Mutational analysis of a minibinder against a Streptomyces phosphopantetheine-binding protein

The target was a phosphopantetheine-binding protein from Streptomyces.

Target sequence: MPLNSARFELTQVRADILSLLGEHIPVQEGVPDDEDLSARGLTSMAIVALIYSIEDHFEVEIPESQMQLRNFLTVKGITEIVLANQR

Starting binder sequence: SEEEEEEEELLAFARWLFRDFKAQVADKLEKIRRKSPRAYRRIEARIDELEELMKKVTNRKDLRKFMRELEKIYQRIKRLASGDYFEDEDEEYN

The two are predicted to dock like this:
């Protein structure tokens, strides 16, 4: 079976996003879904790297309509992007 | 329209990335300025070029090109601030 047929569920997507975020900011104590990640030190260059990591890890292409700052400043926003684009 | 909203959001995102990038590298730029005013001027010129590229962002391809160029200049700033590759960054084209 092709790996591109694998679907990630909400819980797994969130867990993977936290793992990717951990390369850039502290996540050990948990991150509320709606917390502003810039308050934890997520910078513009980290967001650039994160976009590439998300697209590579989940095998998705983030569309123009979702390239909005607010989508990348919370775990909820990033999770919703991934879930919307796995199809 | 949906297309106008997408273009406005892409430009807003690019503007935020650029503004935050400048804040993020401010200390490194100051270090470069003290060590080599010439290298600093070259970096400043490249940042100005990036600002113009940012203003032209209207689609995903434009945004990704801007992001790639932003990453390139970020890496160059880090190298110059550390003192590495100073001679390679001082090419005499201007």
């Amino acid at each position: 079976m092709p790996l591109n047929s694998a679907r990630f569920e909400l819980t797994q997507v969130r867990a993977d996003i936290l793992s990717l975020l951990g390369e850039h900011i502290p996540v050990q104590e948990g991150v509320p879904d709606d917390e502003d990640l810039s308050a934890r030190g997520l910078t513009s260059m980290a967001i650039v790297a994160l976009i590439y990591s998300i697209e590579d890890h989940f095998e998705v292409e983030i569309p123009e309509s979702q390239m909005q700052l607010r989508n990348f400043l919370t775990v909820k926003g990033i999770t919703e992007i991934v879930l919307a684009n796995q199809r | 329209s949906e297309e106008e909203e997408e273009e406005e959001e892409l430009l807003a995102f690019a503007r935020w990335l650029f503004r935050d990038f400048k804040a993020q590298v401010a200390d490194k730029l100051e270090k470069i300025r003290r060590k080599s005013p010439r290298a600093y001027r070259r970096i400043e010129a490249r940042i100005d070029e990036l600002e113009e590229l940012m203003k032209k962002v209207t689609n995903r391809k434009d945004l990704r090109k801007f992001m790639r160029e932003l990453e390139k200049i970020y890496q160059r700033i880090k190298r110059l601030a550390s003192g590495d590759y100073f001679e390679d960054e001082d090419e005499e084209y201007n």

All structures and binding effects described here are computational predictions that only experiments could confirm.

Step 1. With W16I, D20Q and R64K together, the binder was predicted to bind worse than the starting design, which remained the running best. In helix 1, I16 kept the tryptophan's contact with target L69 but lost S44 and I47, and Q20 made neither of the aspartate's hydrogen bonds to target S44. In helix 3, K64 preserved the salt bridge to target E55 and added contacts with Y52. The losses around S44 plausibly outweighed that gain, although the mutations were not separated.

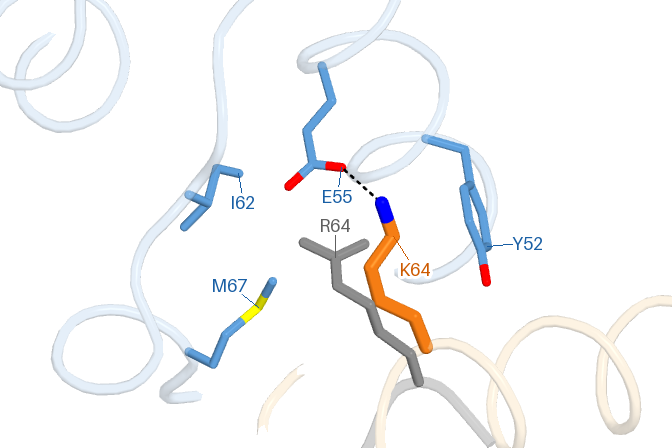
R64K is shown with the old side chain in gray, the new one in orange, and target Y52, E55, I62 and M67 in blue. These views use one predicted model apiece and draw its polar contacts as dashes; the text goes by what most predictions agree on, which may be fewer bonds.

Step 2. E5R left predicted affinity about the same and was not kept. Neither side chain at this helix 1 position touched the target consistently, which probably explains why reversing the charge mattered so little.

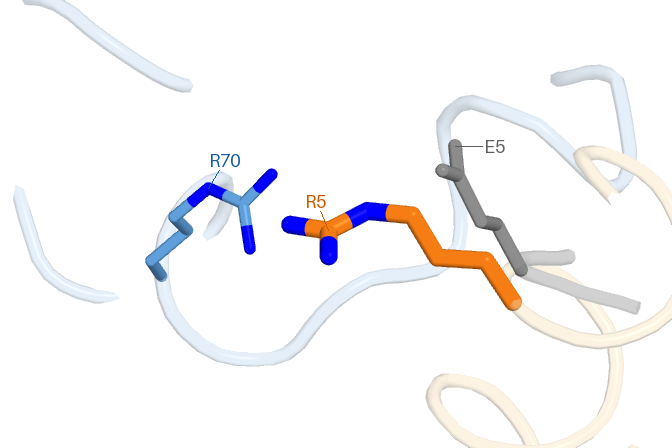
E5R is shown with target R70.

Step 3. R60F, in helix 3, lowered predicted affinity and was discarded. The arginine had formed a salt bridge with target E61 and a backbone hydrogen bond to E64. Phenylalanine made neither, resting instead against target I62, E64 and M67. A rigid aromatic ring may have suited this partly acidic patch less well than a more flexible side chain.

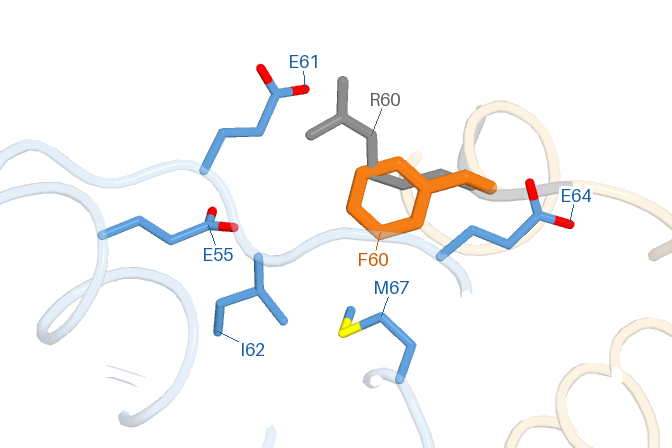
R60F is shown with target E55, E61, I62, E64 and M67.

Step 4. The F13M variant was predicted to bind worse, so F13 stayed. From helix 1, the phenylalanine ring had nestled among target I47, I51, M67, Q68, L69 and F72, whereas methionine reached only Q68 and F72. Both residues are nonpolar, suggesting that this largely hydrophobic pocket also called for the breadth of a ring.

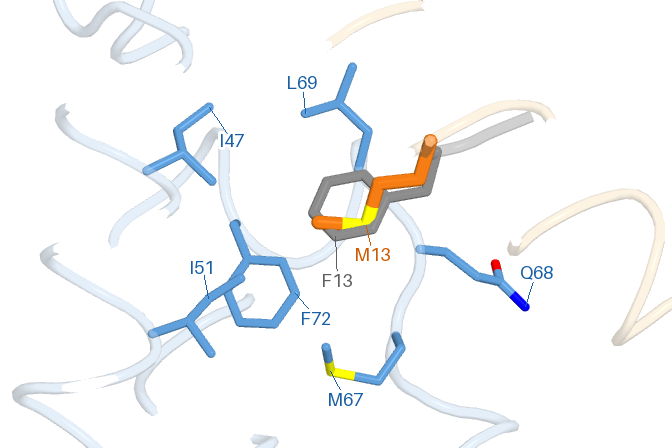
F13M is shown with target I47, I51, M67, Q68, L69 and F72.

Step 5. E71R, in helix 3, made no appreciable difference to predicted affinity and was set aside. The glutamate had lain against target M45, while arginine only grazed M45 and Y52. Binder M67 also lost its contact with target Y52. The weakened contacts apparently contributed little.

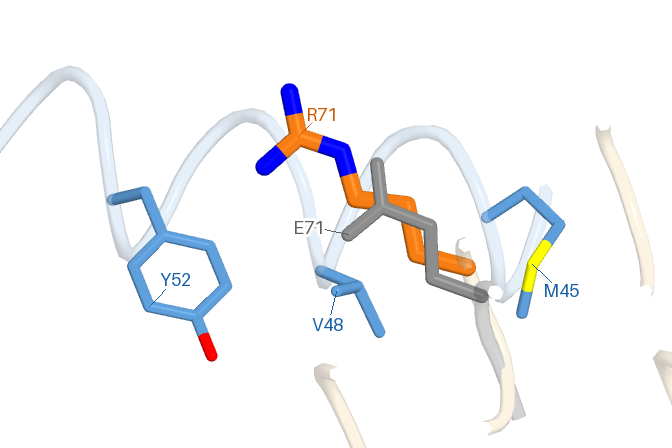
E71R is shown with target M45, V48 and Y52.

Step 6. Combining D20S, L63V and M67E gave far lower predicted affinity, and none was kept. The variant could not be placed reliably on the target, so its contacts were unknown. In the running best, D20 hydrogen-bonded to target S44, L63 touched target M67, and binder M67 covered target V48, I51 and Y52. Shortening the hydrogen-bonding side chain or bringing a charge to a nonpolar surface could each have been costly, but no single cause could be assigned.

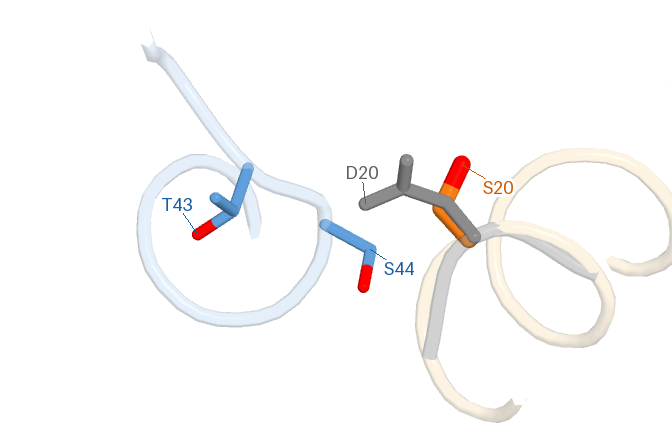
D20S is shown with target T43 and S44, with the variant superimposed on the earlier design's pose.

Step 7. With E6V, in helix 1, the design was predicted to bind better and became the running best. The glutamate had touched target S65 while sitting close to the similarly charged target E64. Valine lay against both residues. Relief of repulsion between the two negative charges was the likely benefit.

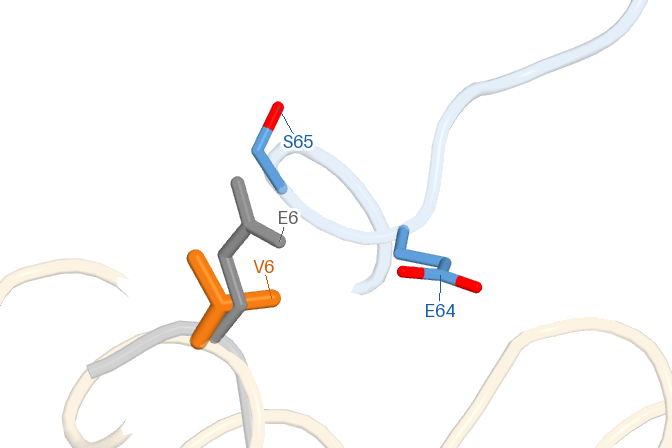
E6V is shown with target E64 and S65.

Step 8. Predicted affinity was far lower after W16N, which was rejected. Tryptophan had spanned target S44, I47 and L69, but the small, polar asparagine met only L69. Elsewhere, binder V6 lost contact with target S65 and binder F21 lost its backbone hydrogen bond to target S44, while binder R64 gained one to target Y52. The large indole ring may therefore have helped seat helix 1 as a whole.

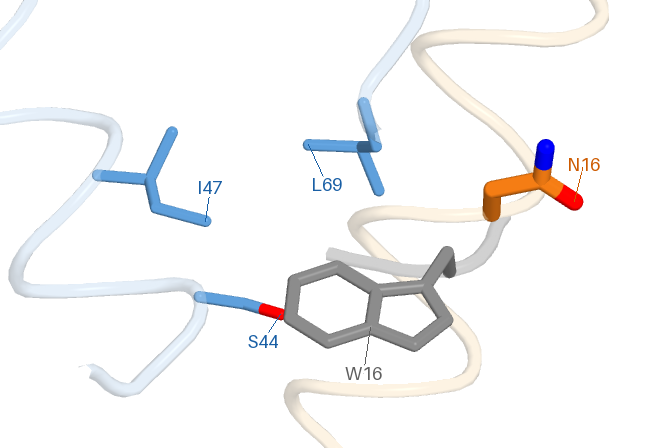
W16N is shown with target S44, I47 and L69.

Step 9. F21M raised predicted affinity and joined V6 in the running best. At this helix 1 position, both residues made a backbone hydrogen bond to target S44 and leaned on target M45. Methionine's flexibility may have allowed a closer fit, but the contacts themselves did not explain the gain.

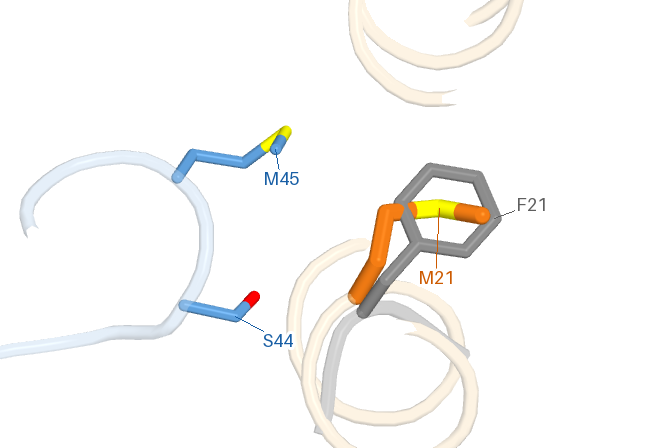
F21M is shown with target S44 and M45.

Step 10. The W16L variant was predicted to bind far worse and was dropped. Like asparagine, leucine held on to target L69 but lost S44 and I47. Binder F13 also lost contact with target M67, Q68 and F72. New contacts from binder E9, R60 and R68 to target Q68, P63 and Y52, respectively, evidently did not compensate. Hydrophobicity alone seemed insufficient at position 16 without the reach of tryptophan.

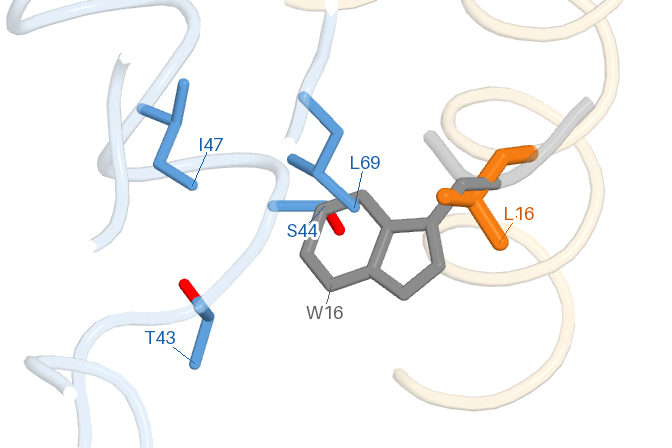
W16L is shown with target T43, S44, I47 and L69.

Step 11. Together, F13L, D20L and L70M gave far lower predicted affinity, leaving the running best unchanged. No dependable model of the complex emerged. Previously, F13 had filled the hydrophobic pocket, D20 had hydrogen-bonded to target S44, and L70 in helix 3 had touched target M45. Leucine offers neither an aromatic ring nor a hydrogen-bonding side chain, so the first two mutations were plausible causes, though neither was isolated.

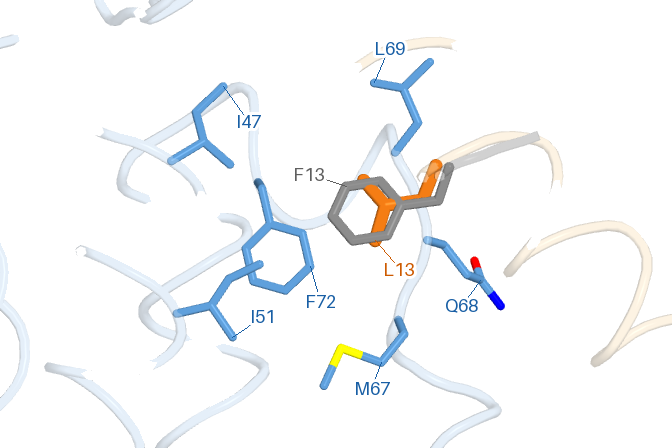
F13L is shown with target I47, I51, M67, Q68, L69 and F72.

Step 12. With D20W alone, the binder was predicted to bind far worse, and aspartate was retained. The variant's placement was too uncertain for contacts to be assigned. The compact aspartate had hydrogen-bonded to both the backbone and the side chain of target S44, an arrangement that a bulky indole probably could not reproduce.

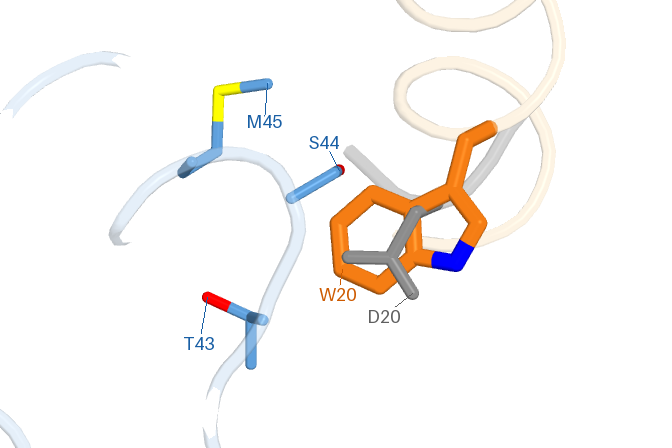
D20W is shown with target T43, S44 and M45.

Step 13. Combining V6N, R60L and E89D gave higher predicted affinity, and all three were carried forward. N6 only brushed target E64, S65 and Q68 but, like valine, carried no charge. L60 gave up the salt bridge to target E61, kept the backbone hydrogen bond to E64, and settled against target E64 and M67. Binder loop residue 89 had no lasting target contact before or after. Binder R64 gained a hydrogen bond to the backbone of target I62, while binder M67 lost contact with target Y52. The adjustments along helix 3 may have helped, but no one mutation could be credited.

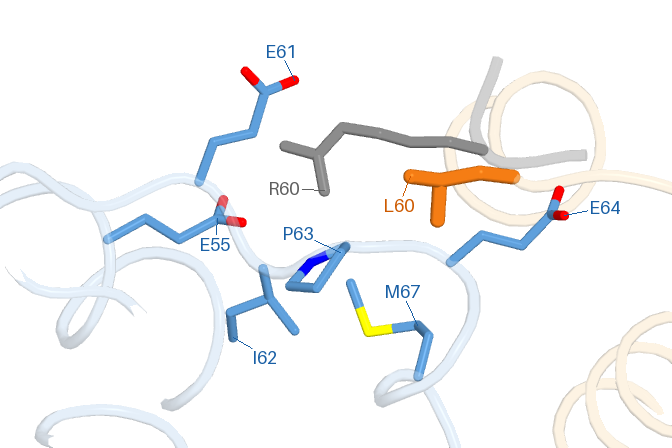
R60L is shown with target E55, E61, I62, P63, E64 and M67.

Step 14. The L63F variant was predicted to bind better and became the running best. Both side chains at this helix 3 position rested on target M67, and after the mutation binder M67 regained a contact with target I51 that had been present at the start. The larger ring may have filled the nonpolar space between the proteins more completely.

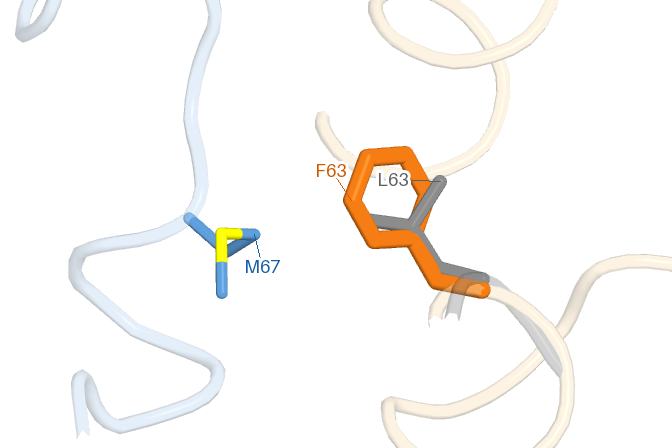
L63F is shown with target M67.

Step 15. Predicted affinity was essentially unchanged by E71Q, which was not adopted. Glutamine lay against target M45 just as glutamate had. Taken with E71R, this suggested that charge at binder position 71 was unimportant.

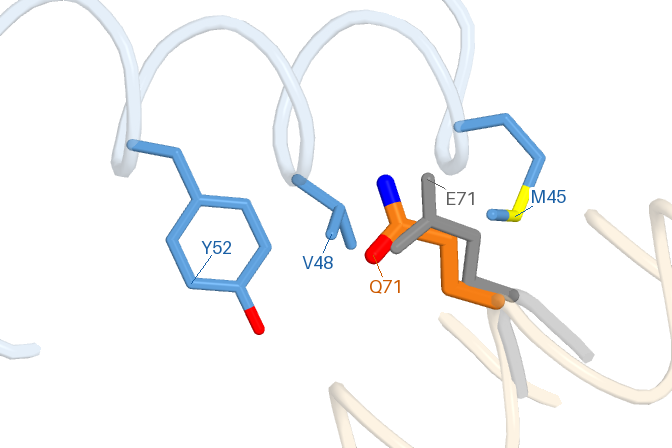
E71Q is shown with target M45, V48 and Y52.

Step 16. With L60Q, the design was predicted to bind about as well as the running best, and leucine stayed. Glutamine kept the interactions with target E64, lost those with target P63 and M67, and hydrogen-bonded to the backbone of target I62. Binder R64 lost its own bond to that backbone, so the gains and losses may have roughly cancelled.

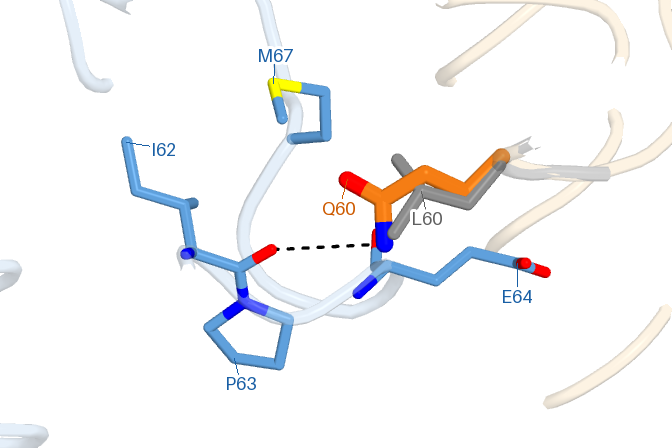
L60Q is shown with target I62, P63, E64 and M67.

Step 17. The helix 1 mutations E7N, E9L and L10M left predicted affinity about level and were not kept. Position 7 made no persistent target contact with either residue. L9 still touched target Q68 but lacked the glutamate's salt bridge to target R70, M10 matched leucine's contacts with target E64 and M67, and binder N6 gained a hydrogen bond to target Q68. The salt bridge was thus either a minor contributor or offset by the other changes.

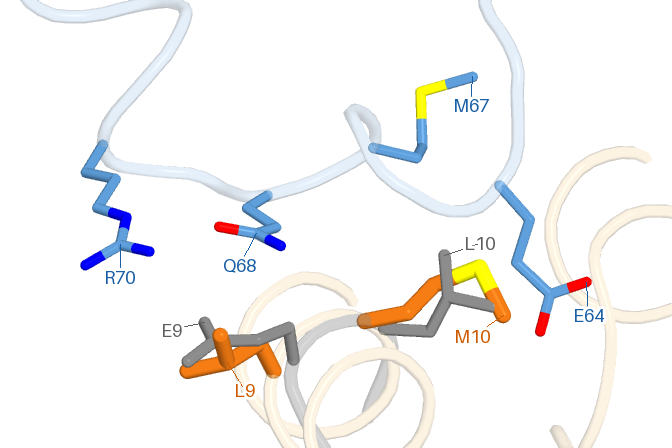
E9L and L10M are shown with target E64, M67, Q68 and R70.

Step 18. The variant carrying E9H, L17I and R64E was predicted to bind worse and was discarded. H9 exchanged the salt bridge to target R70 for a hydrogen bond to Q68. In the same helix, I17 kept contact with target S44 and V48 and added a backbone hydrogen bond to S44, but lost I47. Binder E64 lost the arginine's bonds to target E55 and I62 and only skimmed Y52. Placing an acid near target E55 was a plausible penalty, though it could not be separated from the other mutations.

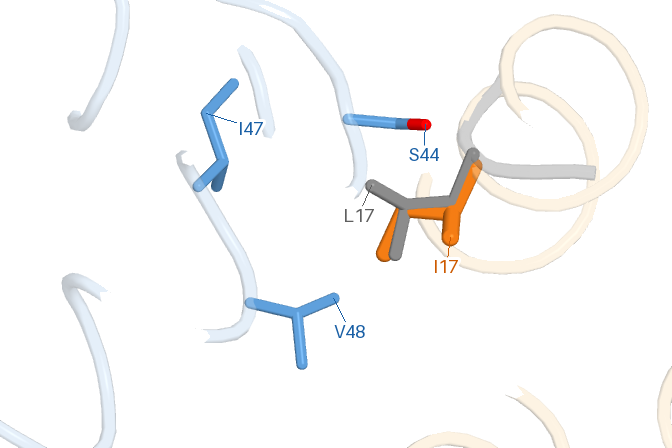
L17I is shown with target S44, I47 and V48.

The best design overall came from step 14 and differed from the start by E6N, F21M, R60L, L63F and E89D. It was predicted to bind far better than the starting design, and its interface was modelled with confidence.

Final binder sequence: SEEEENEEELLAFARWLFRDMKAQVADKLEKIRRKSPRAYRRIEARIDELEELMKKVTNLKDFRKFMRELEKIYQRIKRLASGDYFEDDDEEYN

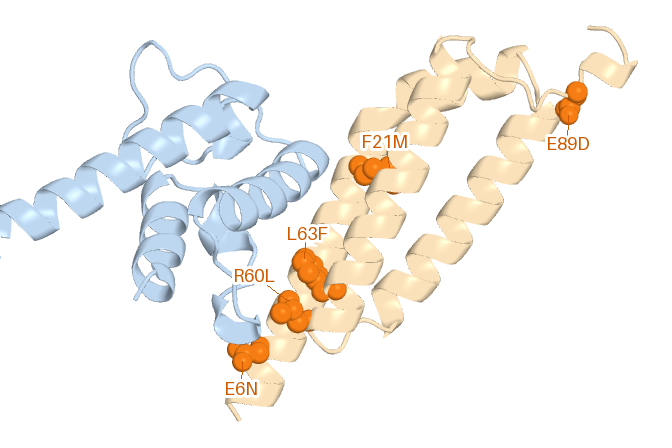
The final complex is shown with the target in pale blue, the binder in pale orange, and the side chains that differ from the start as orange spheres.

Against this target, the predictions favored an interface anchored by three residues of binder helix 1: phenylalanine at 13 in the hydrophobic pocket, tryptophan at 16 across target S44, I47 and L69, and aspartate at 20 hydrogen-bonded to target S44. They also favored an uncharged residue at binder position 6 near target E64, methionine at 21, and phenylalanine at 63 against target M67. Leucine and glutamine served about equally at position 60, and positions 5 and 71 tolerated changes in charge. The best design also retained nonpolar side chains at binder positions 17, 67 and 70 and arginine at 64 opposite target E55, although these were varied only in combinations. The predictions argued against smaller side chains at 13 or 16, replacement of D20, and phenylalanine at 60, and more tentatively against acidic residues at binder positions 64 and 67.